Reading an antibody interface against a CdiI immunity protein

A tryptophan sits on a loop of the target, a CdiI immunity protein domain-containing protein from the Vibrio harveyi group. Around it, other loops and a stretch of helix are crowded with aspartates and glutamates. The binder is an antibody Fv with a heavy chain (HC) and a light chain (LC). Nothing here comes from a binding experiment: every structure and every effect is a prediction.

Target sequence: MTLKHPYSEVDFNVTAAFCLGGFNIYDREESLGEYLDQFDPNDYEQLSILLDERLFESRMKNGYLPEHKKVIMNVLKEALIDEDYDFEAILQDDDDHYFCLPWDWIIENPRGFFEFVYLKMYEKWAELIVADGLTVTKPEEISSIANN

Starting design: VH: DVQLQESGPSLVKPSQTLSLTCSVTGDSITSRTWSWIRKFPGNRLEYMGFVYINGEAIYNPSLKSRISITRDTSKNQYYLDLNSVTTEDTATYYCANVYLTYWGQGTLVTVSA VL: DIVLTQSPATLSVTPGNSVSLSCRASQSASIKFHWYQQKSHESPRLLIKYISKRASGIPSRFSGSGSGTDFTLSINSVETEDFGMYFCQQSYGGLLTFGGGTKLEIK

A model of the two together, with the target as the first chain:
């Protein structure tokens, strides 16, 4: 019926900010914060390393199905096709969720950052999603990615 | 075991450039972001800016036309240059990491004719 | 652009009594709101991070609270080692802003 978190009865409801969870340094400034400060998130080769470590090889390892991956990608795709979606806003501190990025990280192109995340998700997950009989939107079908 | 130490002149004349050095031991200056802070005689603190891991610097807008933060990776040092100083720039200057958990001891710089 | 206004500028207290230090932000602050202590001849020390979390090694007599634009540092049963300057601090756009400070001194 309704998709649940792995090993849980809690509904799987996520936002376009899902990928940022691995970069949350709230109360971990001297450990995770100091580590992430070695990377420039505006350098997409370095960002790719961070996404592999903090998203694909850690957060997503524990029981996530192709269905979960499709939901994550679809939520991000819907944000990307919305020309008015405020990607700067989801990068900001969030008191209700105890969230902040490294204090010195300045994301110069918020929309471009999330476009790159979508490209990496497609690269990692598309074959798995399709093999499970599900569909996934190609990056070139998202106008902001295709035209740029 | 990271340690920071400020060095430079204690007296600078108005209109000159204030130049300070922060020497870092126990870590490479390329492995993290480093900053400068100053404390005025009235105990007000001002965050001046930082040098990012790629070598670029970000400055407090109130100082942007006068400030430069640079580094020399071969000496494991980073620098503050503040141009066209006035007596209002008299302060104790500190180097620190971006999270302000490691501070130098501070160096008092007096700007006086 | 965020201005942090601390009050009072000076607070005189007899050891053993409790005090509260106020910090007001010119606009709603984020969770990156912190308190620092600076004793005479020392560098600043982080006391409270993220409004209410004590930094490592900070005694339980220190606490922080607040939301929006109004924040408070409380010291229960002030000890003689607590005298000095106290600063609030806020991050915005990668740059940090400090309040003007409150001097805590012996009455």
């Amino acid at each position: 019926m309704t998709l649940k978190h792995p090993y849980s009865e809690v509904d799987f409801n996520v936002t376009a900010a899902f990928c940022l969870g691995g970069f949350n340094i709230y109360d971990r400034e001297e450990s995770l914060g100091e580590y992430l400060d070695q990377f420039d998130p505006n350098d997409y080769e370095q960002l790719s390393i961070l996404l592999d470590e903090r998203l694909f090889e850690s957060r997503m390892k524990n029981g996530y199905l192709p269905e979960h991956k499709k939901v994550i990608m679809n939520v991000l795709k819907e944000a990307l096709i919305d020309e008015d979606y405020d990607f700067e806003a989801i990068l900001q501190d969030d008191d209700d969720h105890y969230f902040c990025l490294p204090w010195d990280w300045i994301i110069e192109n918020p929309r471009g950052f999330f476009e790159f995340v979508y490209l990496k998700m497609y690269e990692k997950w598309a074959e798995l999603i399709v093999a499970d009989g599900l569909t996934v939107t190609k990056p070139e079908e998202i106008s902001s990615i295709a035209n740029n | 075991d990271v340690q920071l130490q400020e060095s430079g002149p204690s007296l600078v004349k108005p209109s000159q450039t204030l130049s300070l050095t922060c020497s870092v031991t126990g870590d490479s200056i390329t492995s993290r972001t480093w900053s400068w802070i100053r404390k005025f005689p009235g105990n007000r603190l001002e965050y001046m800016g930082f040098v990012y891991i790629n070598g670029e610097a970000i400055y407090n807008p109130s100082l942007k036309s006068r400030i430069s933060i640079t580094r020399d990776t071969s000496k494991n040092q980073y620098y503050l240059d503040l141009n066209s100083v006035t007596t209002e720039d008299t302060a104790t200057y500190y180097c620190a990491n971006v999270y302000l958990t490691y501070w130098g001891q501070g160096t008092l710089v007096t700007v006086s004719a | 652009d965020i201005v942090l206004t601390q009050s009072p500028a000076t607070l005189s207290v007899t050891p053993g009594n409790s005090v509260s230090l106020s910090c007001r932000a010119s606009q709603s602050a984020s969770i990156k709101f912190h308190w620092y202590q600076q004793k005479s001849h020392e560098s600043p020390r982080l006391l409270i991070k993220y409004i209410s979390k004590r930094a490592s090694g900070i005694p339980s007599r220190f606490s922080g609270s607040g939301s929006g634009t109004d924040f408070t540092l409380s010291i229960n049963s002030v000890e003689t080692e607590d005298f000095g300057m106290y600063f609030c601090q806020q991050s915005y756009g990668g740059l940090l802003t400090f309040g003007g400070g409150t001097k805590l001194e012996i009455k």

Numbering runs sequentially along each chain, not by an antibody scheme. Binder residues are marked HC or LC, and unmarked residues are the target's. Each trial mutates the template, meaning the best design so far, and is compared with it.

What does HC Y52F + HC V98I do, in CDR-H2 and CDR-H3?

Result: The pair is predicted to weaken binding greatly. In the template, HC Y52 lies against target D40 and D104, and HC V98 also touches D104. The mutations remove a hydroxyl and add hydrocarbon beside these carboxylates, which may suit them poorly. The variant cannot be placed reliably, so its contacts are unknown.

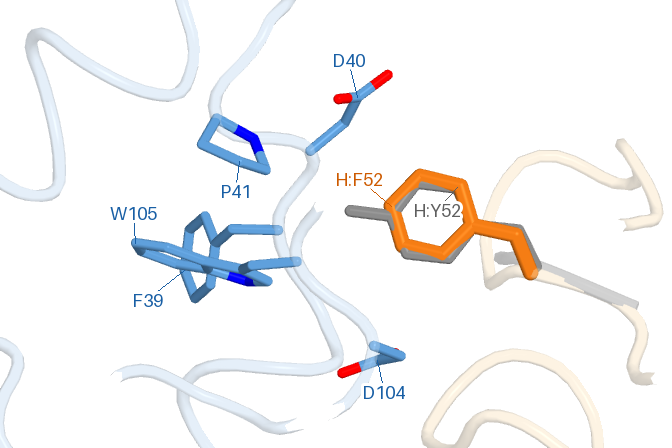
HC Y52F near target D40 and D104, overlaid on the template's pose, with the old side chain gray, the new one orange and target residues blue. In every panel, a dashed line is a polar contact in that particular model; a bond that most other predictions lack is treated as absent in the text.

How does LC K49F + LC S91D fare, in the framework and CDR-L3?

Result: Binding is predicted to weaken sharply, with no dependable pose. LC K49 forms salt bridges with target D27 and E29, which phenylalanine cannot do. LC S91 only grazes W103, and aspartate there brings negative charge toward an acidic surface. Either mutation could be responsible.

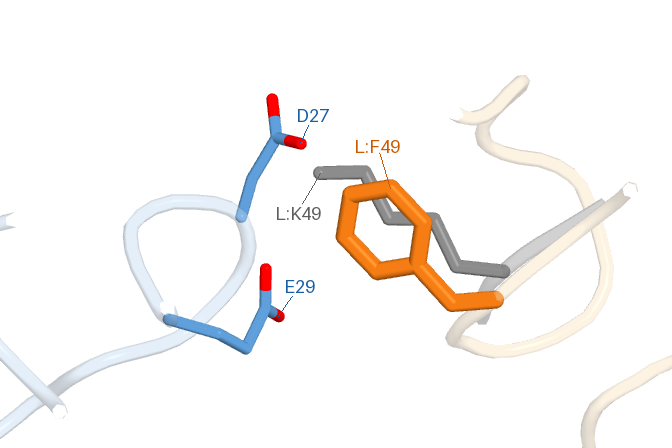
LC K49F overlaid on the template's pose, beside target D27 and E29.

What follows from HC V98K + LC S52K, in CDR-H3 and CDR-L2?

Result: This trial is predicted to strengthen binding and becomes the template. Where valine merely touched D104, HC K98 makes salt bridges to both D37 and D104. LC position 52, previously without a steady contact, now brushes D95. The pose shifts: HC R32 trades E34 for E30, and HC T33 leaves D104 to hydrogen bond with E34. Charge pairing is the likely benefit, though neither lysine is tested alone.

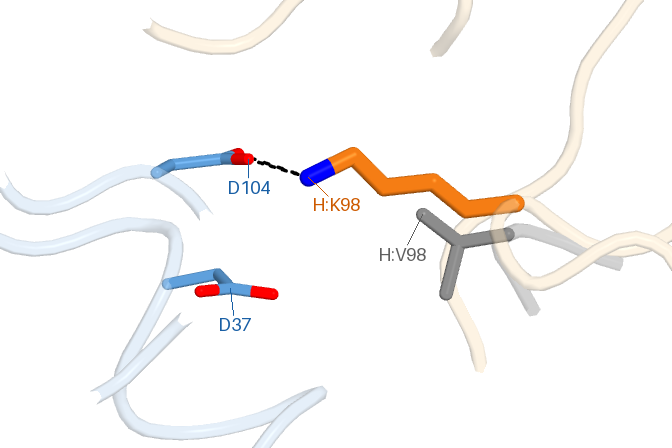
HC V98K with target D37 and D104, the old binder overlaid on the new pose.

What about HC Y99N + LC K49H, in CDR-H3 and the framework?

Result: A large weakening of binding is predicted, and the variant's position on the target is uncertain. HC Y99 rests against E29, E34 and W103 and hydrogen bonds to D37, a span that asparagine is probably too small to cover. Histidine, shorter than lysine and mostly neutral, is unlikely to preserve the salt bridges of LC K49.

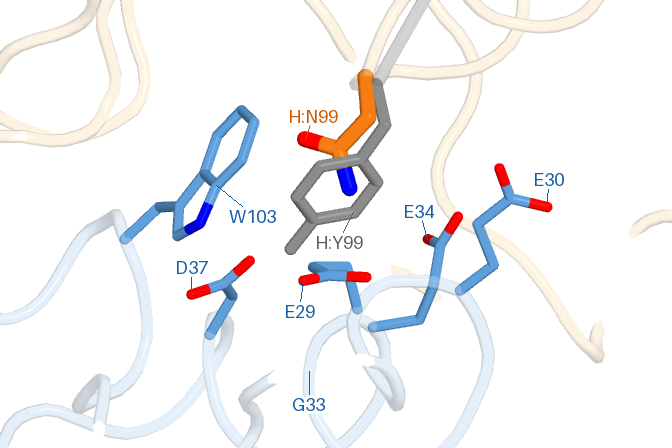
HC Y99N overlaid on the template's pose, among target E29, E34, D37 and W103.

Where does HC T33S + LC S91Q lead, in CDR-H1 and CDR-L3?

Result: The mutations are predicted to strengthen binding, and both are carried forward. HC S33 keeps the hydrogen bonds that threonine made to E34. LC Q91 still lies against W103, as serine did in the template, but also reaches D104 with a hydrogen bond. That longer polar reach plausibly explains the gain.

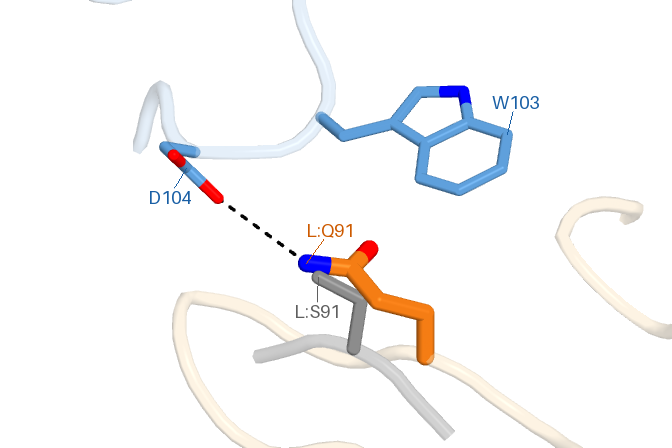
LC S91Q beside target W103 and D104.

What happens with HC N97K + HC Y99I, both in CDR-H3?

Result: Binding is predicted to weaken. HC K97 gains a salt bridge with E34, where asparagine only skimmed E30. However, HC I99 retains just W103, giving up tyrosine's contacts with E29, E30 and E34 and its hydrogen bond to D37. The pose moves, and HC S33 loses its bonds to E34. A new salt bridge apparently does not offset these losses.

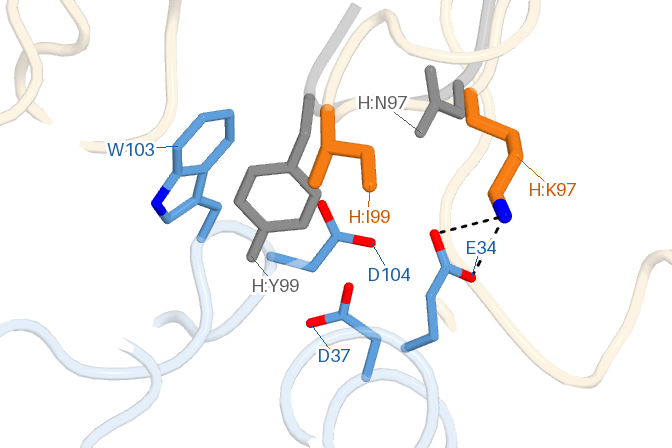
HC Y99I + HC N97K near target E34, D37, W103 and D104, the old binder overlaid on the new pose.

How does the design respond to LC Q91Y + LC G93R, both in CDR-L3?

Result: The pair is predicted to strengthen binding and enters the template. LC Y91 keeps glutamine's contact with W103 and its hydrogen bond to D104, perhaps offering the tryptophan a broader surface. LC R93 settles against I106, which glycine only brushed. It makes no salt bridge, though its charge may suit the acidic surroundings.

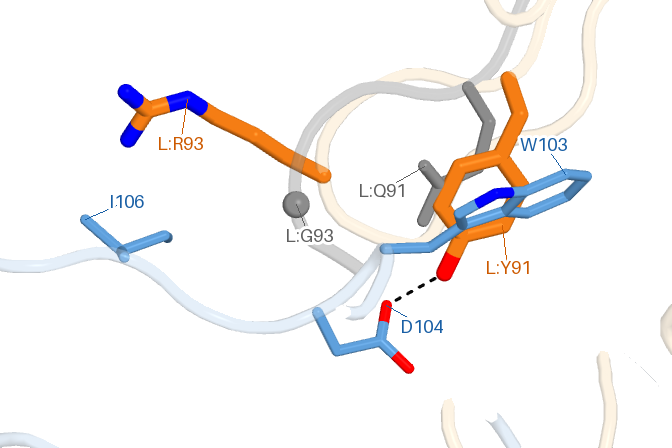
LC Q91Y + LC G93R with target W103, D104 and I106.

What is the effect of HC K98T + HC Y102M, both in CDR-H3?

Result: This trial is predicted to weaken binding severely and yields no trustworthy pose. Threonine is short and uncharged, so it cannot replace the salt bridges from HC K98 to D37 and D104. HC Y102 hardly meets E30, making the lysine the likelier cause, although the tyrosine could support its loop.

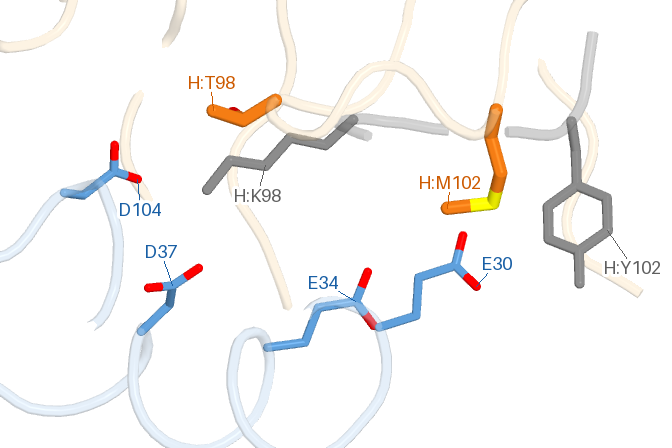
HC K98T + HC Y102M near target E30, D37 and D104.

What does HC Y102R + LC K32M bring, in CDR-H3 and CDR-L1?

Result: It is predicted to weaken binding. HC R102 remains at the fringe of E30, like the tyrosine, and finds no salt bridge. LC M32 keeps lysine's contact with W103 and adds C100, but loses the salt bridge to D93. Extra nonpolar contact seems a poor exchange for that charge pair.

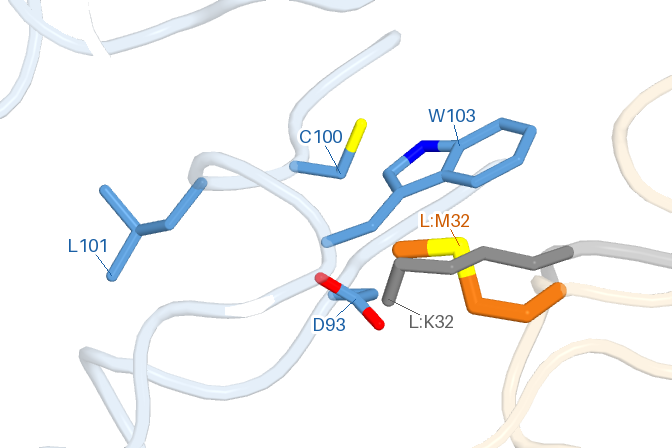
LC K32M among target D93, C100 and W103.

How about HC R32G + LC K52Y, in CDR-H1 and CDR-L2?

Result: The prediction is that these mutations weaken binding. HC G32 loses arginine's salt bridge with E30 and only grazes E34. In this template, LC K52 pairs with D95 and D96, whereas tyrosine simply rests against D95. Both mutations remove a paired positive charge, so both may contribute.

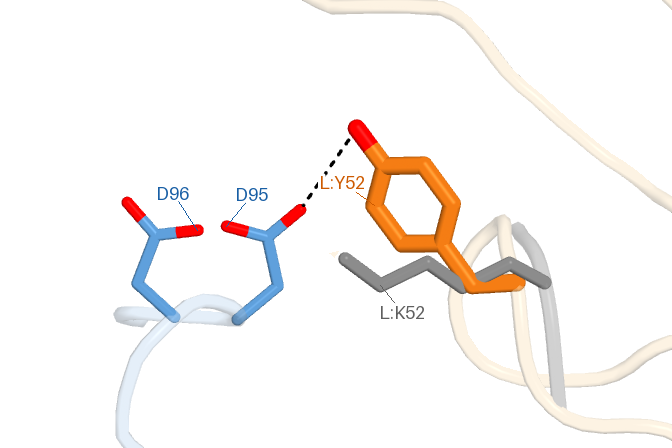
LC K52Y beside target D95 and D96.

What comes of HC Y52I + LC K52Y, in CDR-H2 and CDR-L2?

Result: This combination is predicted to weaken binding. HC Y52 touches D104 and hydrogen bonds to it, while isoleucine, lacking ring and hydroxyl, only brushes D37 and Q38. LC Y52 again forfeits the salt bridges to D95 and D96. Its presence in both weakened variants points to a role for the lysine without isolating it.

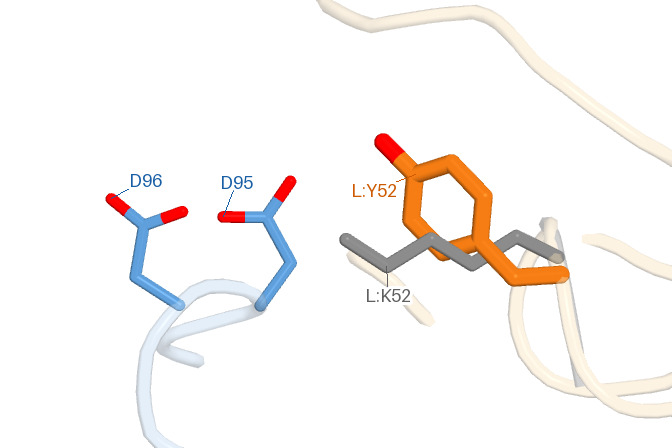
LC K52Y with target D95 and D96.

What changes with HC I58K + LC S30G, in CDR-H2 and CDR-L1?

Result: Binding is predicted to strengthen, and this variant becomes the template. Contacts at the mutated positions do not explain why: HC position 58 has no steady partner before or after, and LC position 30 still only skims D93. Elsewhere, HC N97 gains a hydrogen bond to E30, LC I31 gains a backbone hydrogen bond to D93, and LC Y50 meets D27. Glycine may let its loop settle, or lysine may add longer-range attraction.

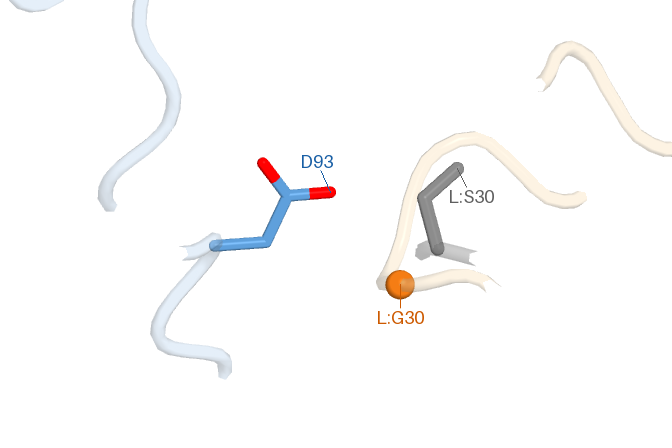
LC S30G beside target D93.

How does HC S33G + LC Y50W turn out, in CDR-H1 and CDR-L2?

Result: The pair is predicted to weaken binding markedly. HC G33 keeps the backbone hydrogen bond to E34 but loses the side-chain one. LC W50 covers the same residues as tyrosine (Y26, D27, E29, C100 and W103) and still bonds to E29, but loses the hydrogen bond to W103. HC R32, HC N97 and HC Y99 also let go of E30. Precise polar contacts seem to matter more here than ring size.

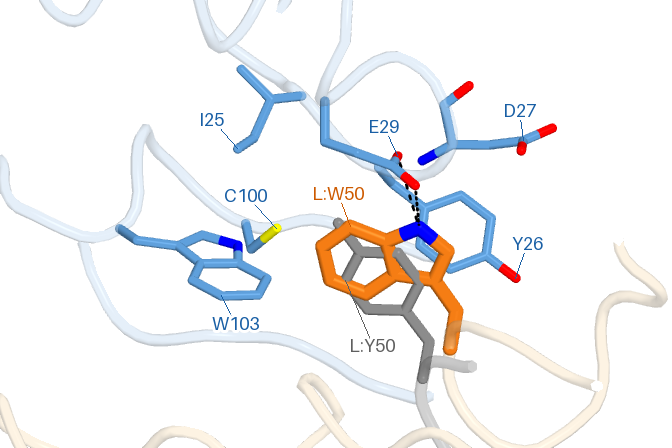
LC Y50W among target Y26, D27, E29, C100 and W103.

What results from LC I31Y + LC K52V, in CDR-L1 and CDR-L2?

Result: Binding is predicted to weaken substantially. LC I31 nestles against Y26, D93 and D95, with its backbone bonded to D93. Tyrosine loses these contacts and touches H97 instead, suggesting that it is too bulky for the spot. LC V52 has no steady partner, whereas lysine paired with D95 and lay against Y98.

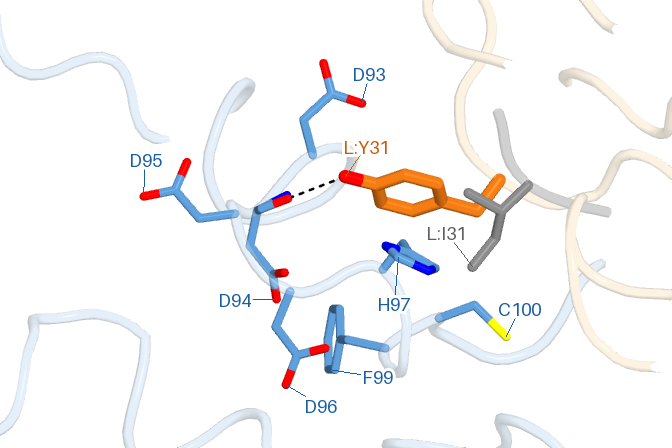
LC I31Y near target D93, D95 and H97.

What does HC T101I + LC G30S do, in CDR-H3 and CDR-L1?

Result: These mutations are predicted to weaken binding greatly. HC I101 still touches E30 but lacks the hydroxyl with which threonine bonded to it. Serine returns to LC position 30 and, like glycine, only grazes D93. The HC N97 bond to E30 and the LC K49 salt bridge to E29 also disappear. Crowding a carboxylate with hydrocarbon may be costly, but the reversion could contribute too.

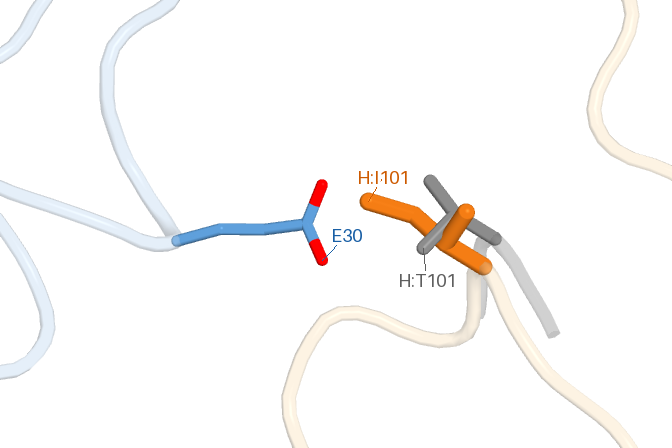
HC T101I beside target E30.

How does LC K32Y + LC Y91M fare, in CDR-L1 and CDR-L3?

Result: The trial is predicted to weaken binding. Both new side chains still touch W103, and LC Y32 adds E29, but lysine's salt bridge to D93 and tyrosine's hydrogen bond to D104 are gone. LC K49 also loses E29. HC K58 picks up a salt bridge with D104, apparently too little to compensate.

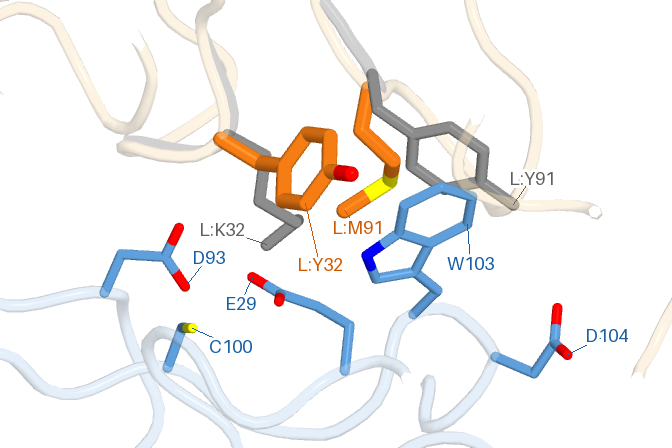
LC K32Y + LC Y91M among target E29, D93, W103 and D104.

The best design overall is the template that emerged from HC I58K + LC S30G. Relative to the start, it carries HC T33S + HC I58K + HC V98K and LC S30G + LC S52K + LC S91Y + LC G93R. It is predicted to bind far more strongly than the starting design, with a confidently modelled interface.

Final design: VH: DVQLQESGPSLVKPSQTLSLTCSVTGDSITSRSWSWIRKFPGNRLEYMGFVYINGEAKYNPSLKSRISITRDTSKNQYYLDLNSVTTEDTATYYCANKYLTYWGQGTLVTVSA VL: DIVLTQSPATLSVTPGNSVSLSCRASQSAGIKFHWYQQKSHESPRLLIKYIKKRASGIPSRFSGSGSGTDFTLSINSVETEDFGMYFCQQYYRGLLTFGGGTKLEIK

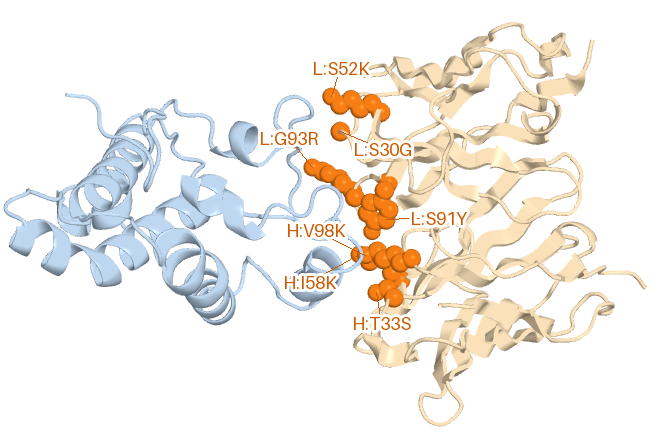
The whole final complex, with the target pale blue, the binder pale orange and side chains that differ from the start as orange spheres.

What does this target want from a binder? The predictions favor positive side chains that reach particular carboxylates: HC K98 to D37 and D104, HC R32 to E30, LC K32 to D93, LC K49 to D27 and E29, LC K52 to D95, and LC K53 to D27.

Around target W103, they favor tyrosines at HC 99, LC 50 and LC 91, which combine a broad ring with a polar tip. The surrounding acids also take hydrogen bonds from HC Y52 to D104, HC S33 to E34, and HC N97 and HC T101 to E30. A compact nonpolar side chain, LC I31, suits the spot between Y26, D93 and D95.

The predictions disfavor replacing paired charges with neutral groups, removing hydroxyls that bond to the target, shrinking HC Y99 and enlarging LC I31. They also suggest that added positive charge does not make up for lost contacts. Because every trial changes two residues together, each single-position preference remains an inference.